An arginine stands out on the helical face of our target, offering a charged tip for hydrogen bonds and a long carbon stem for packing. The target is an HTH cro/C1-type domain-containing protein, possibly shown here as a single domain, and the binder is a nanobody. All structures and outcomes below come from prediction rather than measurement, and real binding may differ.

The target sequence: MTMSQTLTAGDPERARVMTMAVMRAAEKLGLSGKDLATILGVSEPTVSRMRKNEFRLEEGSKAFELGALFVRLFRSLDAITGGDSKVAHAWLRNENRALGGRPLDQIKTITGLTHGLAYLDSRRAPL

The starting nanobody: QVQLVESGGGLVQAGGTLKLSCAASGSFSSSLRVAWYRQAPGKQRELVASILFDDFTNYADSVKGRFTISKDNAENTLYLRMNSLKPEDTAVYYCKAIELPNGYIYDYWGQGTQVTVSS

Computed backbone of the complex, before any changes:
Amino acid sequence: MTMSQTLTAGDPERARVMTMAVMRAAEKLGLSGKDLATILGVSEPTVSRMRKNEFRLEEGSKAFELGALFVRLFRSLDAITGGDSKVAHAWLRNENRALGGRPLDQIKTITGLTHGLAYLDSRRAPL
Amino acid sequence: QVQLVESGGGLVQAGGTLKLSCAASGSFSSSLRVAWYRQAPGKQRELVASILFDDFTNYADSVKGRFTISKDNAENTLYLRMNSLKPEDTAVYYCKAIELPNGYIYDYWGQGTQVTVSS
């Protein structure tokens, strides 16, 4: 192993950090609990418990995988918008022909979420 | 894949100041979260300070007001400035990065740097 430290399977910190990242990204994008619940494929009460640190997205679950995609989408959008939450918020809520509708609606399915991520990644200015 | 190397530890008198550095071999710009942890002899490793998304910082209650975490993305270096050091701060300090490069989450640890605060 050439890394400084071996990764530990089942590390509960990964679940906590992913959950925090998801909640902070949702907050910066102005998502309702309902929107976030739909994106992650969880119930609204589950999102409420996530907000209270009473539930965490467990590594290996589908909700964790969707959370990872969502966080990656947020990071890509944040990079394009230069950290301007108003621009990012508007992007989600305005019609986008390439995505076939409002990005916020499109990312509520796994297909739309992956398409949205790919779209944003193609718009970044690579070196 | 990221390698993390801490430096700046050492022996210091109570009330003193140290600045720890954590140099990354890769880019910190892709880091989801960067943090300092510490482990005192016979104790579990505990979070000292963290930065999420380059702008959300968190501190352990025991270090609030005395320690400052910062990150320099251009230099790929994470810092911990420790003021008003106490013997209770004696520990090995570790740098940690959590990355989300490809849909999987990865965490990387440094090897640690010893901080010893004498009375």

Numbering runs sequentially along each chain and follows no antibody scheme. That arginine is the target's Arg75. Beside it lies a nonpolar patch that includes Val17, Met18, Ala21, Ala68 and Val71, bordered by the charges of Glu13, Arg14, Arg24 and Lys28. We compare each mutant with the baseline, the best design so far, beginning with the starting nanobody.

The S31D/R33I mutant probably binds the target far worse, by prediction. In the baseline's CDR1, Ser31 only grazes the target's Arg75, while Arg33 forms a salt bridge with Glu13 and rests on Val17. Isoleucine cannot supply that charge, a plausible cost, but the mutant has no reliable placement and the substitutions cannot be separated.

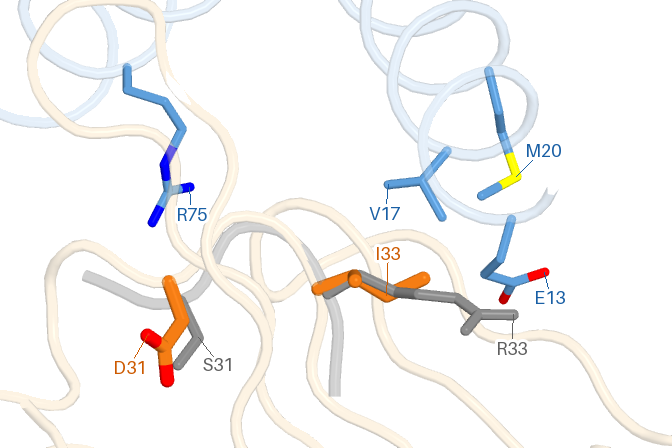
R33I and S31D near the target's Glu13, Val17 and Arg75, with old side chains gray, new ones orange and target residues blue. These views use one predicted model apiece and draw its polar contacts as dashes; the text follows the consensus of the predictions, so the two can differ.

Our calculations indicate that R33Y with D107N disfavors complex formation. Tyr33 in CDR1 hydrogen-bonds to the target's Arg16 and covers Val17 and Met20. Asn107 in CDR3 hydrogen-bonds to the target's Asp11, relieving a like-charge encounter, and still touches Arg14. However, the salt bridges to Glu13 and Arg14 are gone, as is the backbone bond from the binder's Ser29 to Arg75. Neutral contacts seem a poor exchange for these charge pairs.

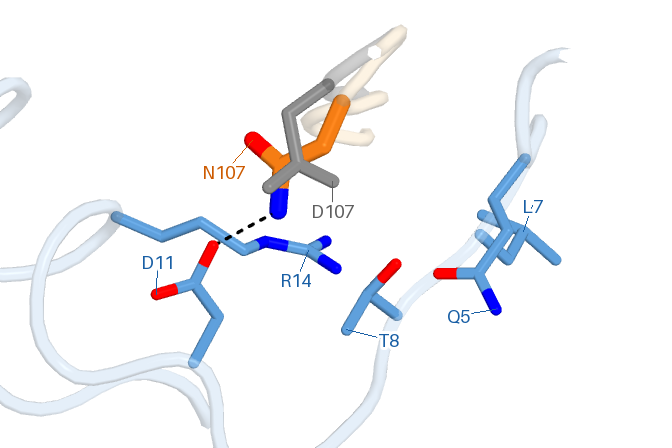
D107N beside the target's Asp11 and Arg14.

Against the baseline, L100F loses heavily on predicted affinity. Leu100 in CDR3 nestles among the target's Met18, Ala68, Val71 and Arg72. Phenylalanine reaches the same residues, and the binder's Ile105 even gains contacts with Arg14 and Met18. The contacts do not explain the loss, though a flat ring may fit this hollow less well.

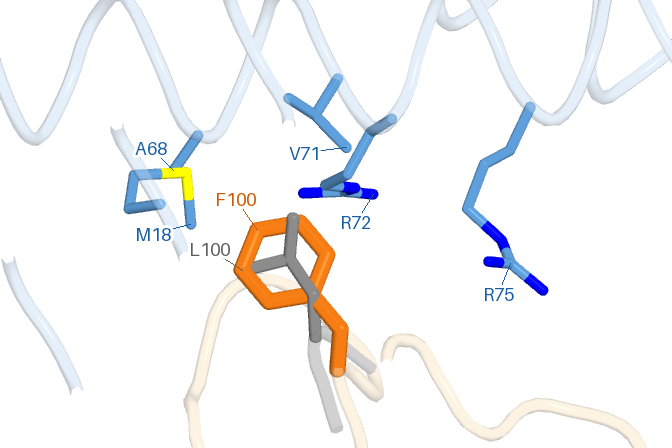
L100F among the target's Met18, Ala68, Val71 and Arg72.

In the model, L52I with L100M renders the binder much less sticky. Leu52 in CDR2 lies across the target's Met20, Ala21 and Arg24, and isoleucine, branching nearer the backbone, misses Arg24. Met100 keeps the target's Ala68, Val71 and Arg72 but lets go of Met18. Both substitutions preserve nonpolar character, so shape may be what matters.

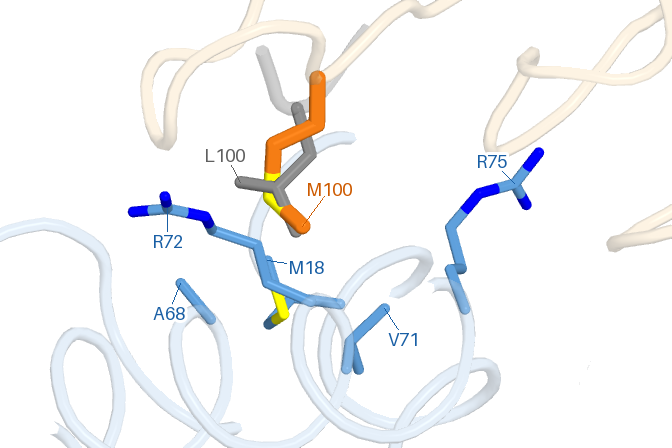
L100M with the target's Met18, Ala68, Val71 and Arg72.

The S31F/D107T mutant is expected to bind far worse. A bulky ring replaces the CDR1 serine at the edge of the target's Arg75, and threonine removes the CDR3 charge that pairs with Arg14. Either could hurt, and the model cannot place this mutant with confidence.

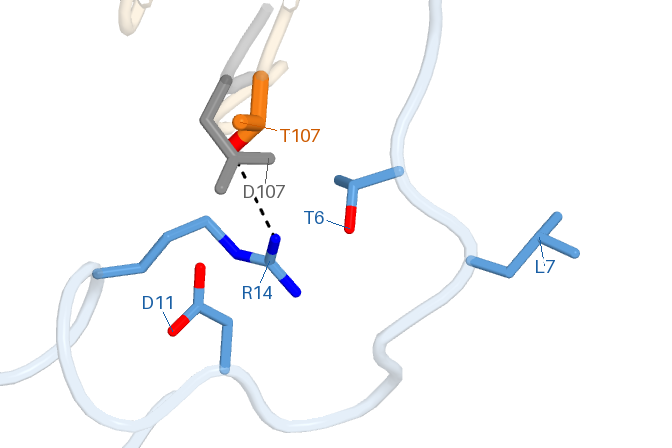
D107T near the target's Asp11 and Arg14.

The calculations indicate that L100K with I105V strongly disfavors the complex, and they yield no dependable arrangement. In CDR3, lysine brings a positive charge to leucine's largely nonpolar seat, next to the target's Arg72. Valine shortens the side chain that covers the target's Arg14 and Phe64. Both plausibly weaken the loop's packing.

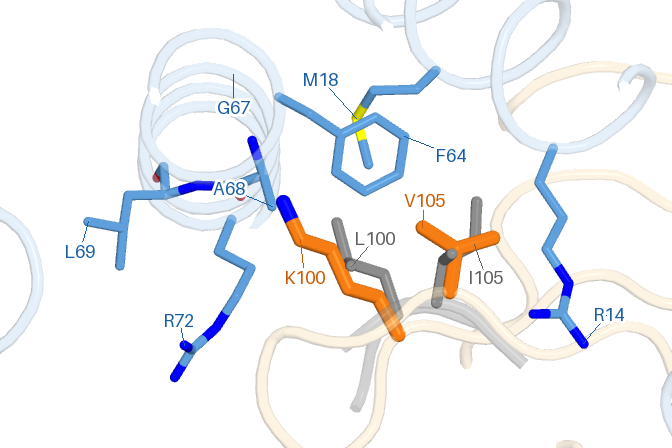
L100K and I105V, laid onto the baseline pose, near the target's Arg14, Met18, Phe64 and Arg72.

Relative to the baseline, S30D with F53K loses badly on computed affinity, and its position on the target is uncertain. Ser30 in CDR1 bonds to the target's Arg75 through the backbone, which any replacement retains. Phe53 in CDR2 fills a pocket lined by the target's Ala21, Arg24, Ala25, Val71, Phe74 and Arg75. Lysine there would forfeit the ring and put a positive charge between arginines.

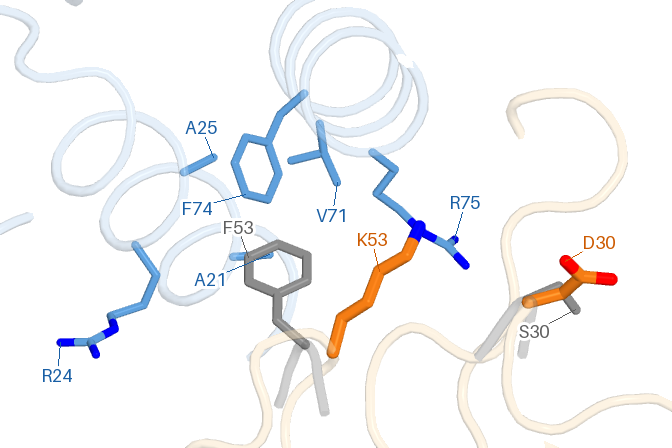
F53K and S30D, laid onto the baseline pose, near the target's Arg24, Val71, Phe74 and Arg75.

L100M on its own makes the binder much less sticky in the prediction. Leucine's contacts with the target's Met18, Ala68, Val71 and Arg72 give way to no trustworthy binding mode. This substitution therefore suffices for a large loss without L52I. Perhaps flexible methionine holds the hollow less firmly than compact, branched leucine.

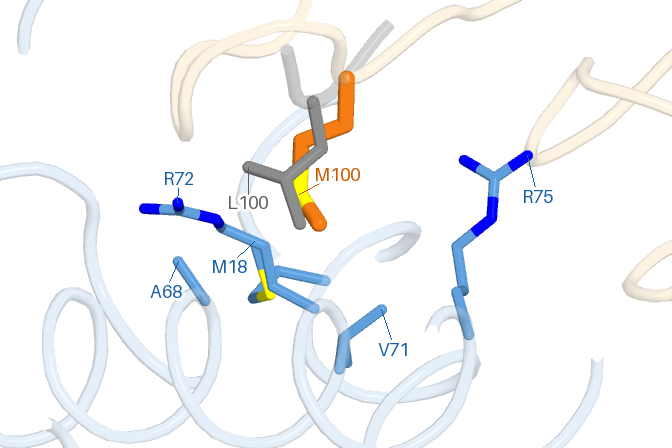
L100M shown with the target's Met18, Val71, Arg72 and Arg75.

The S30D mutant probably binds better, according to the model, and becomes the baseline. Serine's backbone bond to the target's Arg75 gives way to only fleeting contact with Arg75 and Arg124. Direct contacts do not account for the gain, but a negative charge near these arginines may attract them at a distance. The result also points to F53K as the trouble in the earlier pair.

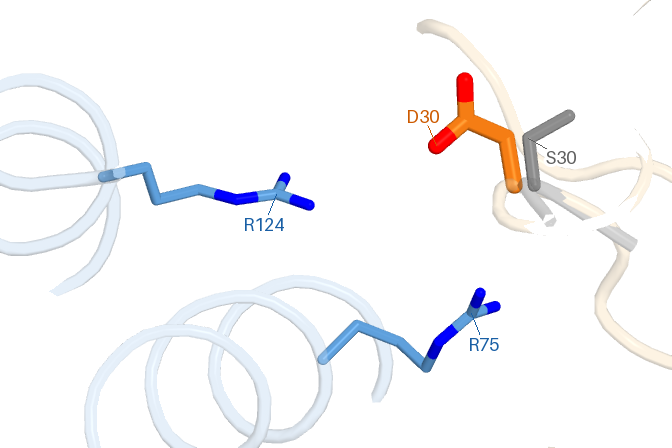
S30D near the target's Arg75 and Arg124.

Our calculations indicate that F56M with I105K strongly disfavors binding and leaves the complex poorly defined. Phe56 in CDR2 leans on the target's Arg24, while Ile105 in CDR3 covers Arg14 and Phe64 and bonds to Arg14 through the backbone. Methionine gives up the ring, and lysine brings like charge toward Arg14. Either may be responsible.

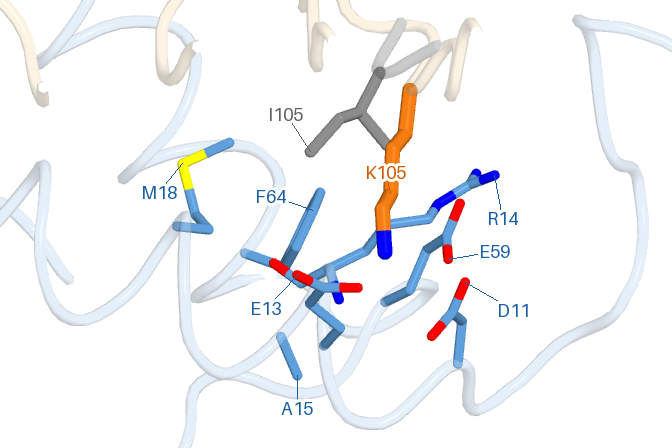
I105K, laid onto the baseline pose, near the target's Arg14, Met18 and Phe64.

Against the baseline, L100M with G103N loses on predicted affinity. Here Met100 keeps all of leucine's partners. Gly103 in CDR3 hardly reaches the target, whereas asparagine lies against its Ala68 and Leu69 and hydrogen-bonds to Arg72. The binder's Phe56, Ile105 and Tyr106 also gain contacts. The loss is milder than with L100M alone, so a side chain at 103 may help, although the baseline now carries Asp30 too.

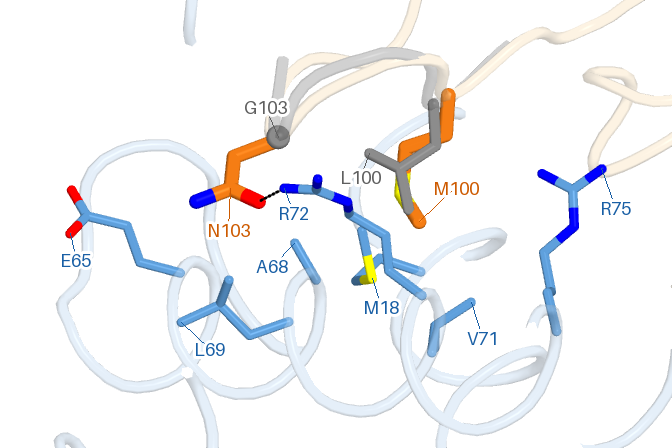
L100M and G103N beside the target's Met18, Ala68, Leu69 and Arg72.

L52V with Y108N leaves the modelled binder far less sticky, with no convincing placement. Valine shortens the CDR2 side chain spanning the target's Met20, Ala21 and Arg24, and asparagine removes a CDR3 ring that touches the target's Ser4. Reduced coverage at either site could explain this.

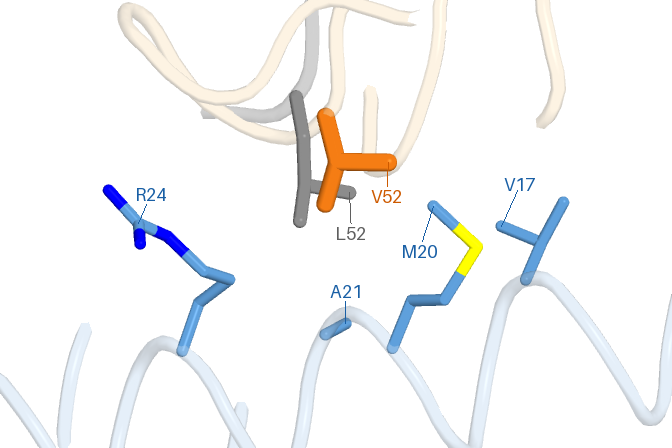
L52V facing the target's Met20, Ala21 and Arg24.

The Y106D mutant is predicted to bind worse. Tyr106 in CDR3 just brushes the target's Gln5, while aspartate hydrogen-bonds to it, and the binder's Phe56 gains contact with Lys28. These contacts leave the loss unexplained. An added hydrogen bond need not be a net gain, since polar groups must give up water to form it.

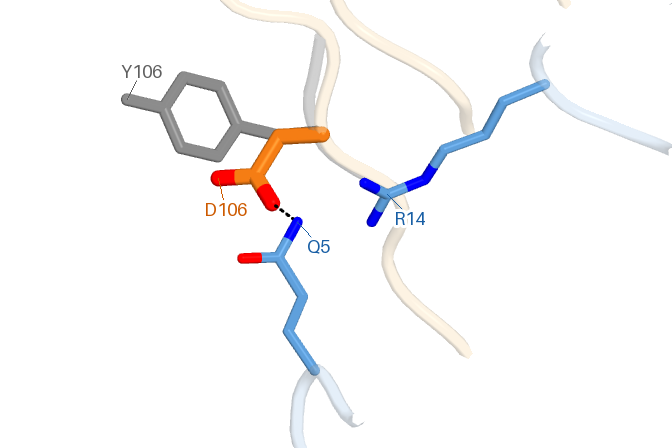
Y106D near the target's Gln5 and Arg14.

The calculations indicate that D107E strongly disfavors complex formation, and no reliable structure emerges. Asp107 in CDR3 pairs with the target's Arg14 while sitting close to Asp11. Glutamate keeps the charge but adds a methylene group, which may misalign the salt bridge or approach Asp11 too closely.

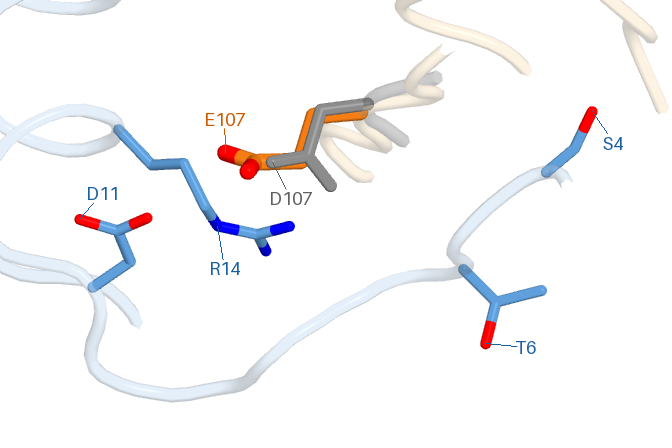
D107E with the target's Asp11 and Arg14.

Against the baseline, F56Y with I105L wins on predicted affinity, and both substitutions are carried forward. Tyr56 keeps the target's Arg24 and adds Met20. Leu105 gives up the backbone bond to Arg14 but still covers Arg14 and Phe64, and adds Met18. CDR2 also resettles: Asp54 pairs with the target's Arg24 and touches Lys28, while Asp55 releases Lys28, Leu52 leaves Ala21 and Phe53 leaves Arg24. Broader nonpolar coverage may explain the gain, but neither substitution can take sole credit.

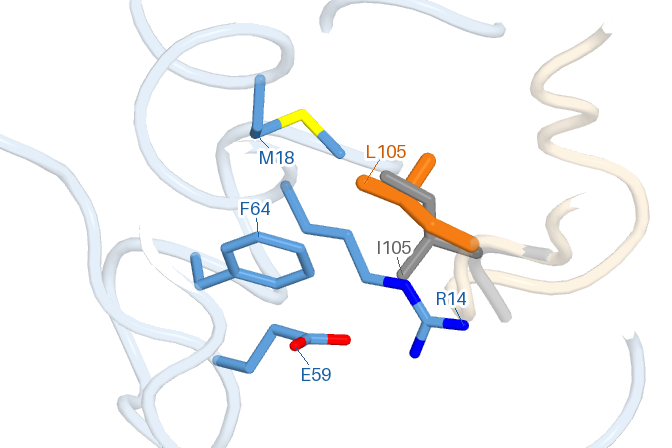
I105L beside the target's Arg14, Met18 and Phe64.

In the prediction, D30K with L52G makes the binder less sticky. Asp30, whose backbone bonds to the target's Arg75 in this baseline, becomes a lysine with no lasting contact. Glycine abandons the target's Met20 and Arg24. The binder shifts, its Phe53 leaving Ala21 and its framework Tyr37 switching from Glu13 to Asp11. Charge reversal and lost packing could both contribute.

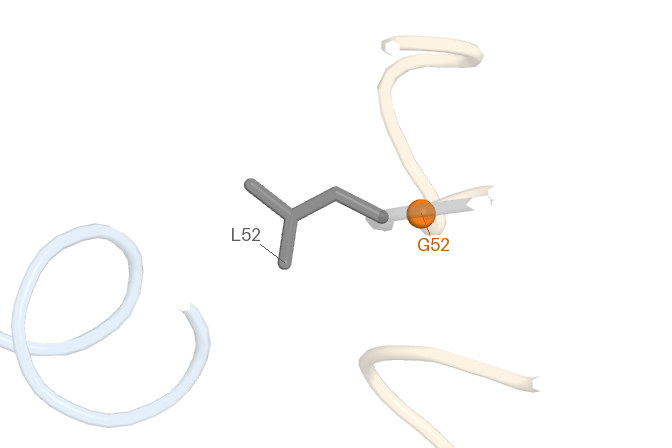
D30K and L52G, with the baseline binder laid onto the new pose and no target residue close enough to draw.

The Y56F/L105D mutant is computed to bind far worse. Phe56 touches the target's Arg24 and Lys28 instead of Met20 and Arg24, and CDR2 regains its earlier contacts. Asp105 forms a salt bridge with the target's Arg14 but gives up Met18 and Phe64. Since earlier baselines carried Phe56, the lost nonpolar cover at 105 is the likelier cause.

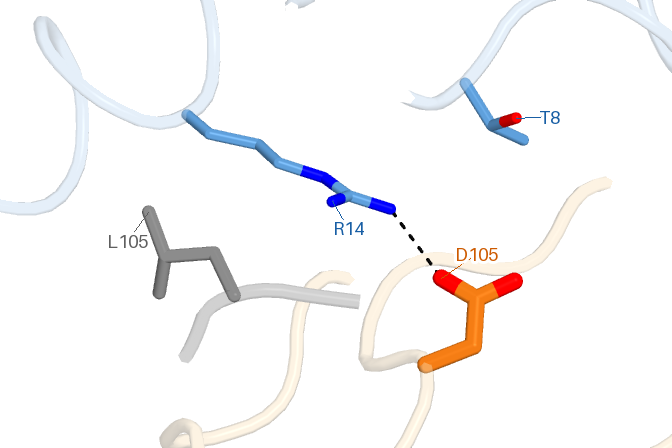
L105D near the target's Thr8 and Arg14, with the baseline binder laid onto the new pose.

Our calculations indicate that G103I with Y104R favors complex formation, and both are kept. Where glycine in CDR3 only skims the surface, Ile103 settles against the target's Glu65, Ala68 and Leu69, and the neighboring Asn102 gains a backbone bond to Arg72. Neither tyrosine nor arginine at 104 holds a steady contact. The new packing is the natural explanation, although the pair is not tested separately.

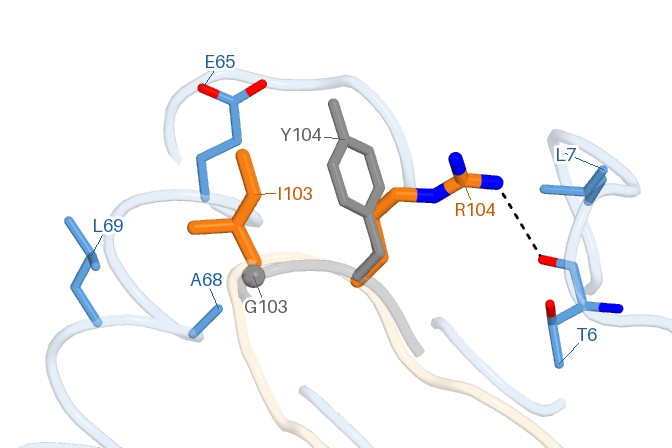
G103I and Y104R near the target's Glu65, Ala68 and Leu69.

This mutant is the best design overall. It carries S30D, F56Y, G103I, Y104R and I105L, and is predicted to bind far better than the start, with a confidently modelled interface.

Its sequence: QVQLVESGGGLVQAGGTLKLSCAASGSFSDSLRVAWYRQAPGKQRELVASILFDDYTNYADSVKGRFTISKDNAENTLYLRMNSLKPEDTAVYYCKAIELPNIRLYDYWGQGTQVTVSS

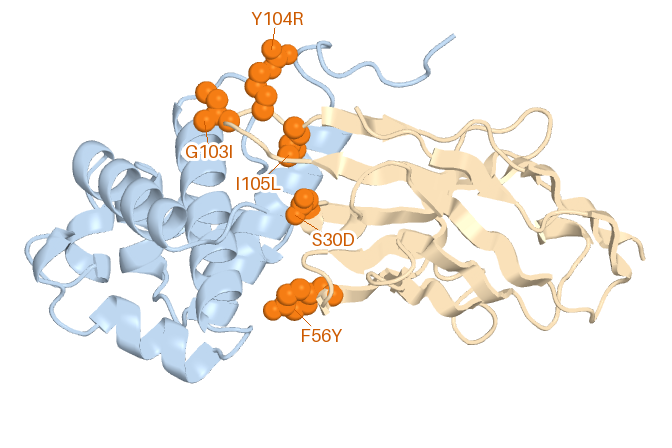
The whole final complex, with the target pale blue, the binder pale orange and the side chains that differ from the start as orange spheres.

What, then, does this target want? The predictions favor a well-fitted nonpolar core on the binder: Phe53 in the pocket by the target's Phe74 and Arg75, Leu100 between Met18 and Val71, and Leu52 across Met20 and Ala21. They also favor designs with Leu105 over Met18 and Phe64, Ile103 against Ala68 and Leu69, and Tyr56 on Arg24, though these arrive in paired substitutions.

Around that core they favor complementary charges. The binder's Arg33 and Lys96 pair with the target's Glu13, Asp55 with Lys28, and the short Asp107 with Arg14, while Asp30 sits near Arg75. The predictions argue against charges at 53, 100 or 105, smaller side chains at 52, aspartate at 106, and neutralizing 33 or 107. Even conservative substitutions at 100 and 107 are costly in the model, so side-chain shape and reach appear to matter along with chemical class.